Designing a minibinder against the small subunit of molybdopterin converting factor

The starting design is a helical minibinder of 94 residues that lays its second helix across the target, the small subunit of a bacterial molybdopterin converting factor. All structures and binding effects here are computed estimates, untested by experiment.

Target sequence: MVTVLLPGPLRGEAGGASRLNVTAAGTLRAVLDEVAAEHPRLARRIRDERGELRRYVNVYVDGEDCRHSGGLATPVGDDAEVQVLPSVAGG

Starting binder: SKLKKYKKKFLKYFDEAGVEDKEVKKKFLKYADNFVEYFLIIPGIAKKKGLSKKDAKKLGRKFIIDNLKEQPGKELNDKLAKVLDKIFDKIEKD

The two are predicted to dock like this:
Amino acid sequence: MVTVLLPGPLRGEAGGASRLNVTAAGTLRAVLDEVAAEHPRLARRIRDERGELRRYVNVYVDGEDCRHSGGLATPVGDDAEVQVLPSVAGG
Amino acid sequence: SKLKKYKKKFLKYFDEAGVEDKEVKKKFLKYADNFVEYFLIIPGIAKKKGLSKKDAKKLGRKFIIDNLKEQPGKELNDKLAKVLDKIFDKIEKD
């Protein structure tokens, strides 16, 4: 079970949840695809219409910045923690 | 909670800075929650990876400032970054 950690600025897009339990694993893309299926408004805060991570959104997989480990192809294990951080100031 | 405590400090120290630029104030208030979340989350990650408490805080401050300055609106973001640095300094003196 992958845990997706949501800071306060994103929780409104997820019904107030501070974390989401995701059964998909393998890659960050697979995890975020399940998030999009369950929480489409939250997903639009994370990825653009092309399915790519928004430029200033930061995602950490088990403490590693995903942009340093393959972006959406980053390996995500069964018990991984995925910390999502929205852009610092919206843009 | 820790989030509420730090948001209160951010708001307090922002008011004490006496910022007159309405656009700086507007952007600070709009994204105050983001600043607080980053201020707490990034040092937490850094400490788990072995950084000292002091170095983790430096990294968190730098991360916020650098990411803000990389975004469009350079003049506004530079002014806001200076205010945030003052807020960070005040919090560290607590």

Along that helix, binder Y31, N34, F35 and Y38 meet the target's tail, P86 to G90. Binder I41, I42 and I45 cover a strand surface formed by target Y60, Q83 and L85, while binder K49 pairs with target E64. The third helix and the loop after it reach target V88 and Y56. This design is the first running best.

Would K to I at position 27, with I to Y at position 41, hurt the binder's grip? Prediction: Yes, it would weaken binding greatly. Binder K27 only grazes target A89, whereas I41 rests against target Q83 and L85. The candidate cannot be placed reliably on the target. Tyrosine may be too bulky at 41, but neither mutation is tested alone.

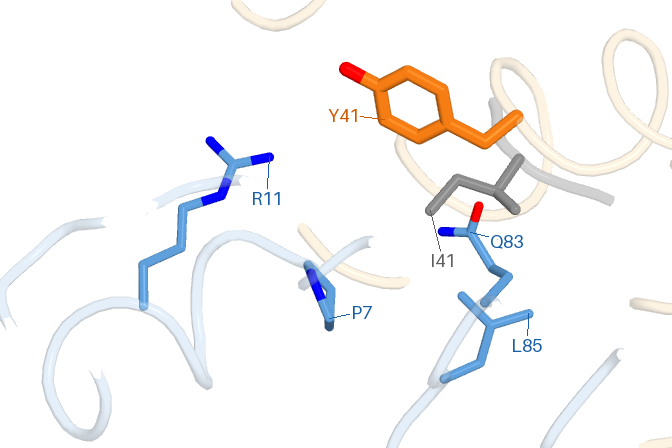
I to Y at position 41, with the old side chain gray, the new one orange, and target P7, R11, Q83 and L85 blue. Here and below, any dashes link polar atoms that lie close in one sampled model; only those that persist from model to model count as bonds in the text.

What is the binding outcome of I to M at position 45 with F to Y at position 63? Prediction: Improved binding. The longer, flexible methionine keeps isoleucine's contacts with target Y60 and G63 and also reaches Q83. Binder F63 hardly meets the target, but tyrosine, with its added hydroxyl, hydrogen bonds to target N58 and lies against Y60 and L85. Either mutation could explain the gain. Elsewhere, binder E37 and K48 gain salt bridges to target R11 and E81, while binder Y38 and I42 lose packing against target P86 and Y60, respectively. This candidate becomes the running best.

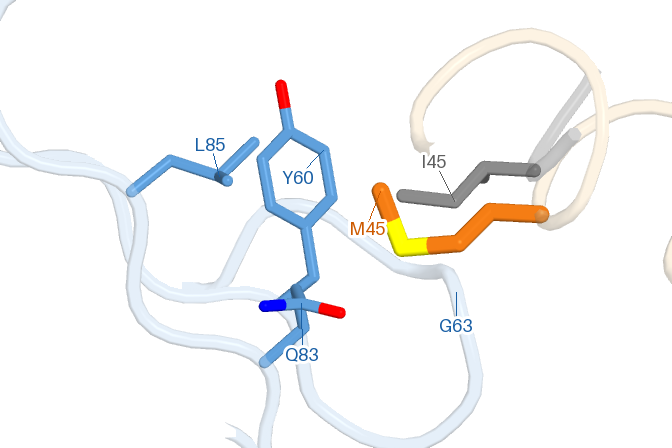
I to M at position 45, with target Y60, G63, Q83 and L85.

Should a candidate with E to D at position 23 and I to V at position 64 bind worse than the running best? Prediction: No, it should bind far better. Before and after, binder position 23 makes no lasting contact and position 64 only brushes target V88. Binder Y38 and I42, however, regain their packing against target P86 and Y60. The shorter side chains may let the helices settle differently, though their own contacts do not explain the gain. Both mutations are carried forward.

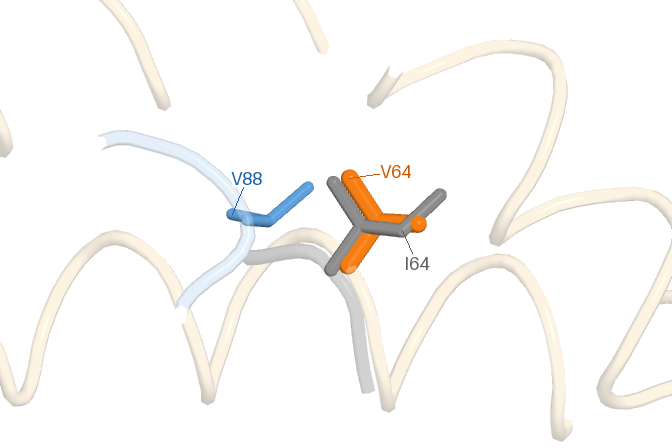
I to V at position 64, with target V88.

Is binding worse or better with K to L at position 4 and Q to L at position 71? Prediction: Far worse. Binder K4 is outside the interface, while Q71 lies against target S87 in the running best. No dependable bound arrangement emerges. Leucine may suit that polar neighbor less well than glutamine does.

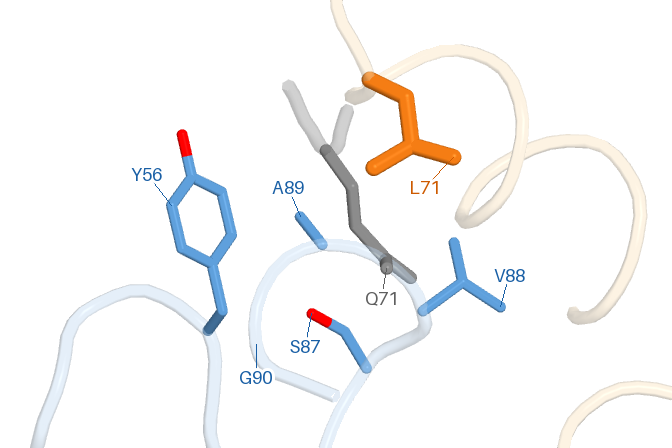
Q to L at position 71, with target Y56 and S87 to G90.

Would P to A at position 43, with G to D at position 73, loosen the binder's hold? Prediction: Yes, greatly. Neither position holds the target before or after. Yet binder N34 leaves target P9, binder Y38 loses its hydrogen bond to target P86, and binder Y63 trades its hydrogen bond to target N58 for simple packing. Proline and glycine strongly influence backbone shape, so replacing them may shift the interface indirectly.

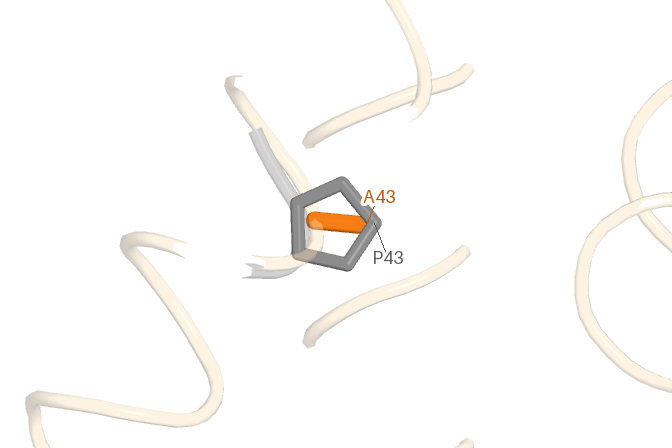
P to A at position 43, with no target residue near enough to draw.

How does binding fare with Y to F at position 31 and Q to L at position 71? Prediction: Severely impaired binding. Binder Y31 contacts target A89 and G90 and hydrogen bonds to the G90 backbone. Phenylalanine lacks its hydroxyl, and leucine removes the amide beside target S87. Either loss could matter, but the new contacts are too uncertain to read.

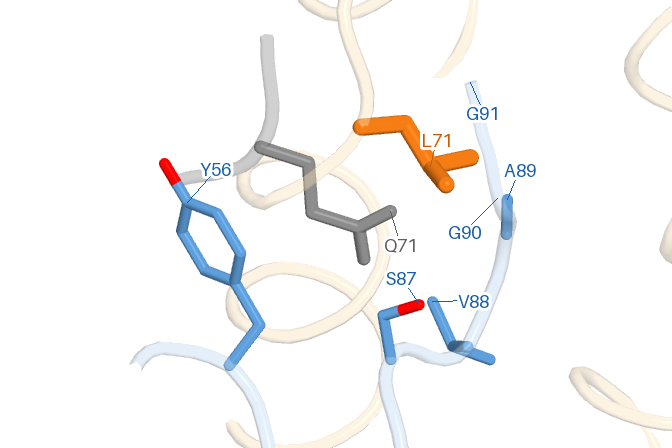
Q to L at position 71, overlaid on the earlier design's pose, with target Y56 and S87 to G91.

Should K to R at position 48, with E to I at position 92, leave binding worse than in the running best? Prediction: Yes, worse. Arginine keeps lysine's salt bridge to target E81, and binder position 92 stays out of the interface. The contacts do not explain the decline.

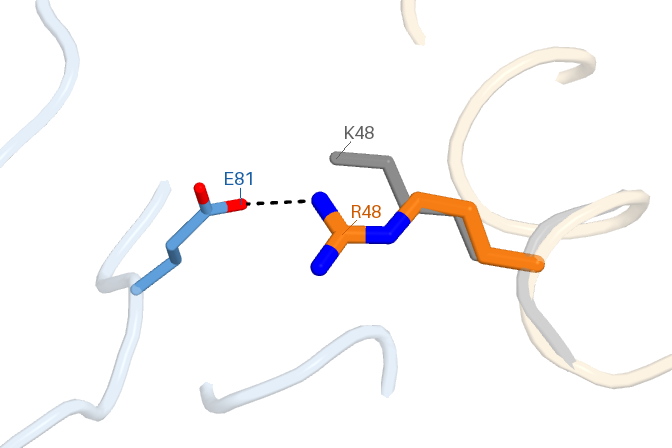
K to R at position 48, with target E81.

Is binding worse or better with L to F at position 3 and Q to L at position 71? Prediction: Far worse. Binder L3 has no stable target contact, and the candidate finds no convincing placement. That is common to the candidates with leucine at 71, which suggests that glutamine beside target S87 matters, although each carries another mutation.

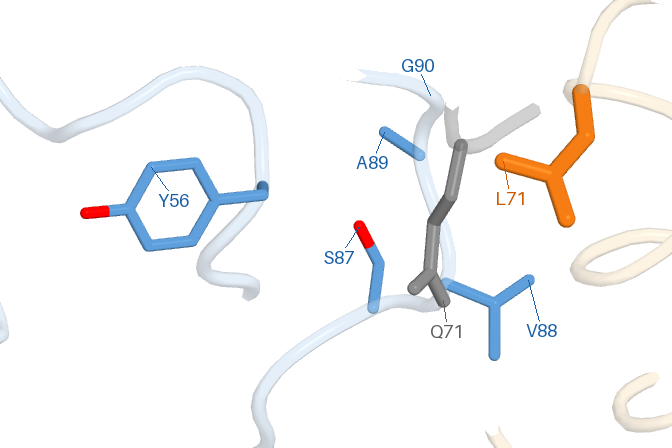
Q to L at position 71, near target Y56, S87 and V88.

Would Y to K at position 38, with L to F at position 68, hurt the grip? Prediction: Yes, it would weaken sharply. Binder Y38 nestles among target P7, L85, P86 and V88 and hydrogen bonds to the P86 backbone, while binder L68 skims target V88 and A89. The new complex is uncertain. A charged lysine probably replaces the ring poorly in this nonpolar patch, and added bulk at 68 may contribute.

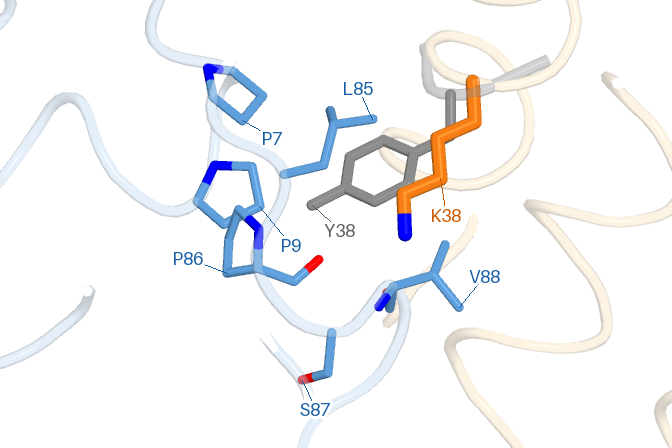
Y to K at position 38, overlaid on the earlier design's pose, with target P7, L85, P86 and V88.

What happens to binding with N to Q at position 67 and P to W at position 72? Prediction: Greatly impaired binding. Binder N67 hydrogen bonds to the backbone of target V88, and binder P72 leans on target Y56. The candidate has no trustworthy fit. A longer amide could misplace the hydrogen bond, and tryptophan could reshape the loop.

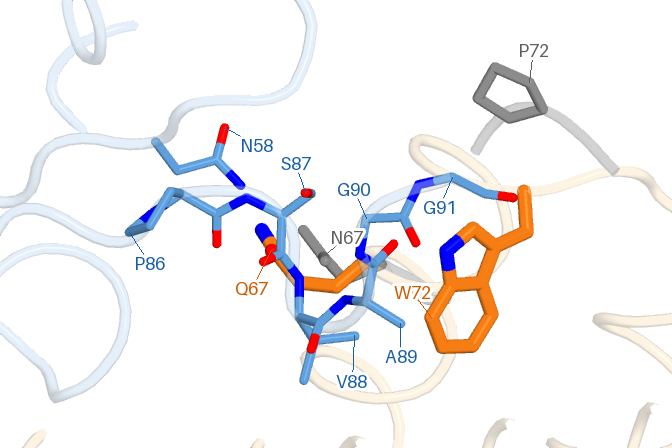
N to Q at position 67 and P to W at position 72, overlaid on the earlier design's pose, with target N58 and P86 to G91.

Should a candidate with Y to F at position 31 and L to A at position 68 bind worse than the running best? Prediction: Yes, far worse. Binder F31 touches target V88 and A89 but loses the packing and hydrogen bond at G90. Alanine gives up leucine's faint contact with the tail. Binder Q71 and P72 also let go of target S87 and Y56, which binder N67 and E70 now press against. The missing hydroxyl, a gap left by alanine, or both may be responsible.

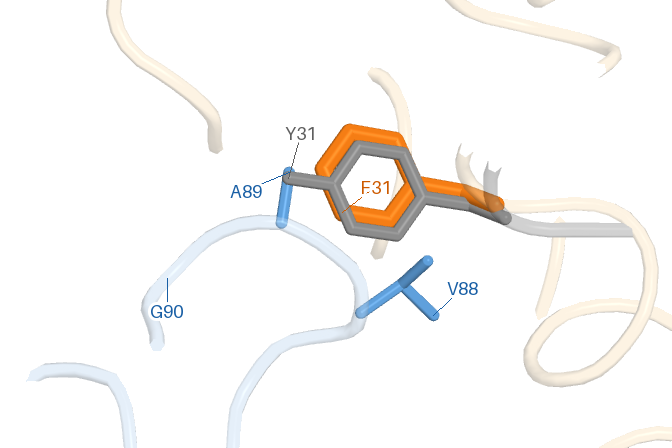
Y to F at position 31, with target V88, A89 and G90.

Is binding worse or better with K to I at position 49 and N to A at position 67? Prediction: Much worse. Binder K49 pairs with target E64 and hydrogen bonds to the backbone of target G63, as binder N67 does to target V88. Neither nonpolar replacement can make such side-chain bonds, which may be why no reliable complex emerges.

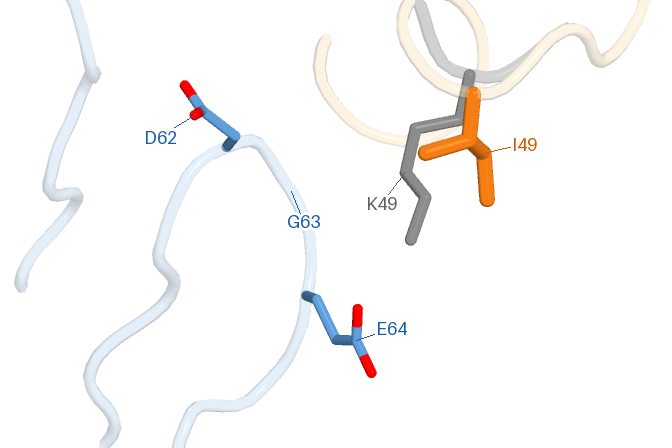
K to I at position 49, with target D62, G63 and E64.

Would K to R at position 49, with N to D at position 67, weaken the binder's hold? Prediction: Yes, by a wide margin. Both replacements keep the old contacts. Arginine adds a hydrogen bond to the backbone of target D62, and aspartate adds others to target N58 and S87, while binder P72 loses target Y56. These contacts hardly explain so large a drop. Partly burying aspartate's charge may cost more than the new bonds return.

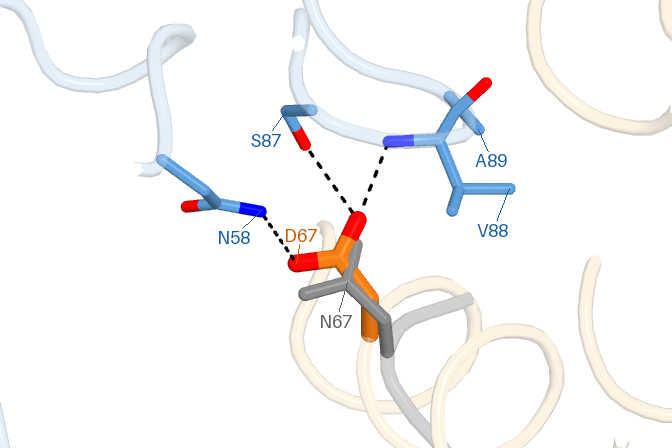
N to D at position 67, with the old binder overlaid on the new pose, beside target N58, S87, V88 and A89.

What is the binding outcome of K to N at position 48 with N to F at position 67? Prediction: Severely impaired binding. Asparagine lacks the charge for lysine's salt bridge to target E81, and a phenyl ring cannot replace the hydrogen bond to target V88. Both losses are plausible causes, though the candidate's placement is unresolved.

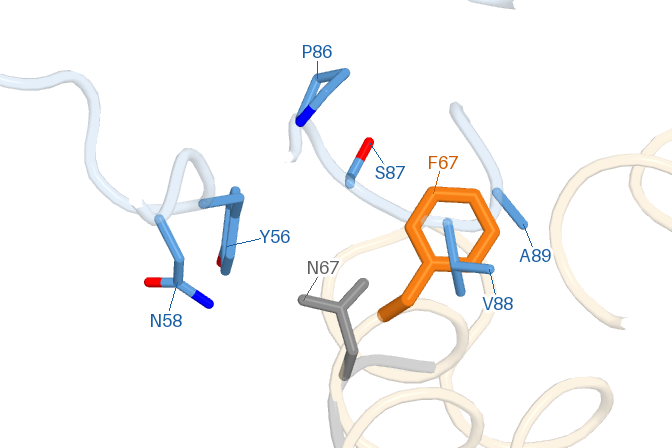
N to F at position 67, overlaid on the earlier design's pose, with target Y56, N58, S87 and V88.

Should Y to L at position 31, with P to V at position 72, leave binding worse than in the running best? Prediction: Yes, much worse. Leucine cannot reproduce tyrosine's hydrogen bond to target G90, and valine removes the rigid ring beside target Y56. With no clear bound structure, either explanation is tentative.

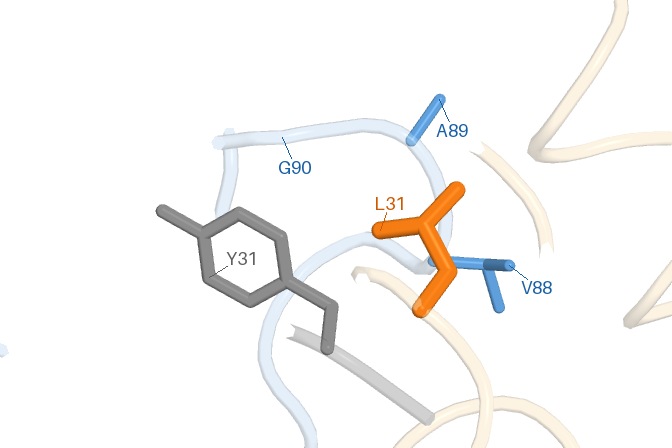
Y to L at position 31, with target V88, A89 and G90.

Is binding worse or better with Y to I at position 38 and M to W at position 45? Prediction: Far worse. Of tyrosine's partners, isoleucine keeps only target V88, while tryptophan touches the same residues as methionine. Binder I42 loses target Y60 and L85, and binder Q71 loses target S87. New contacts from binder I41 to target P7 and binder N67 to target Y56 apparently cannot compensate. The interface may be underfilled at 38 or crowded at 45.

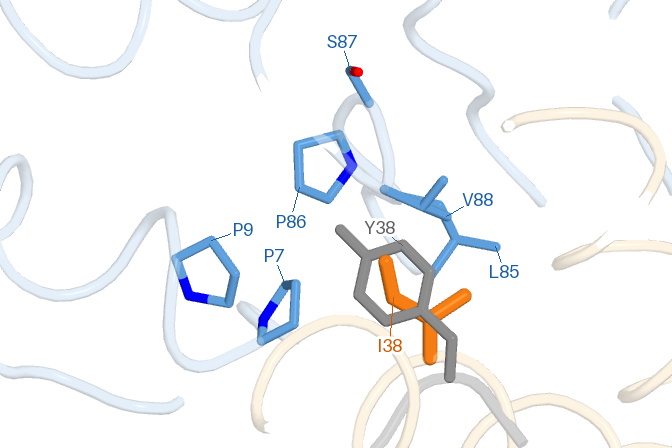
Y to I at position 38, with target P7, L85, P86 and V88.

Would E to V at position 37, with Y to F at position 63, hurt the grip? Prediction: Yes, it would weaken greatly. Binder E37 touches target P7, hydrogen bonds to the G8 backbone and pairs with R11, while binder Y63 hydrogen bonds to target N58. The mutations remove both polar groups, a likely reason the candidate has no well-defined fit.

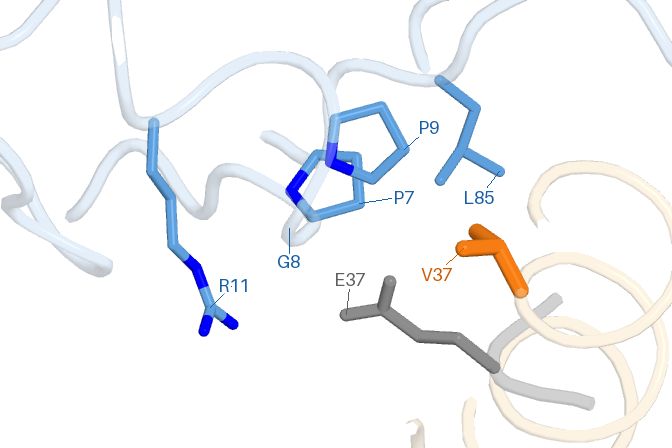
E to V at position 37, with target P7, G8, P9 and R11.

The overall best is the third candidate, predicted to bind far better than the start. It carries E to D at position 23, I to M at position 45, F to Y at position 63 and I to V at position 64.

Final binder: SKLKKYKKKFLKYFDEAGVEDKDVKKKFLKYADNFVEYFLIIPGMAKKKGLSKKDAKKLGRKYVIDNLKEQPGKELNDKLAKVLDKIFDKIEKD

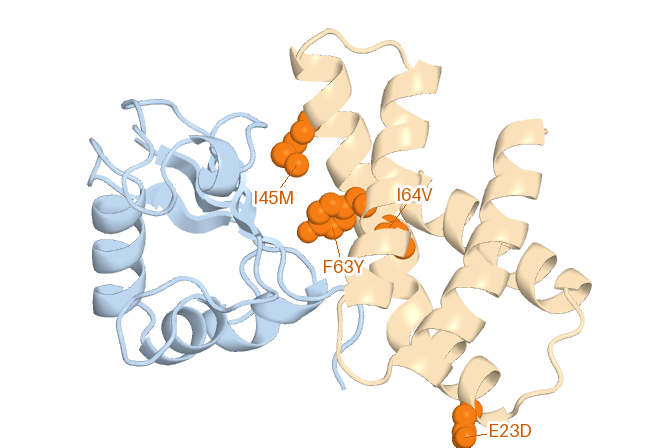
The whole final complex, with the target pale blue, the binder pale orange and side chains that differ from the start as orange spheres.

Because the mutations come in pairs, preferences at single positions are inferences. The predictions favor a largely nonpolar center, with binder Y38 against target P7, L85, P86 and V88, and isoleucines at 41 and 42 and methionine at 45 over the target's strands. Around it they favor well-placed hydrogen bonds: tyrosine at 31 for target G90, tyrosine at 63 for target N58, and asparagines at 34 and 67 for target V88. Complementary charges complete the interface, with glutamate at 37 facing target R11 and lysines at 48 and 49 facing target E81 and E64.

The predictions also favor keeping binder D23, P43, V64, L68 and the loop from Q71 to G73, which may help position these contacts. They argue against losing the ring at 38, putting large aromatics at 41 or 45, replacing the small neutral amide at 67, or trading polar contacts for nonpolar side chains.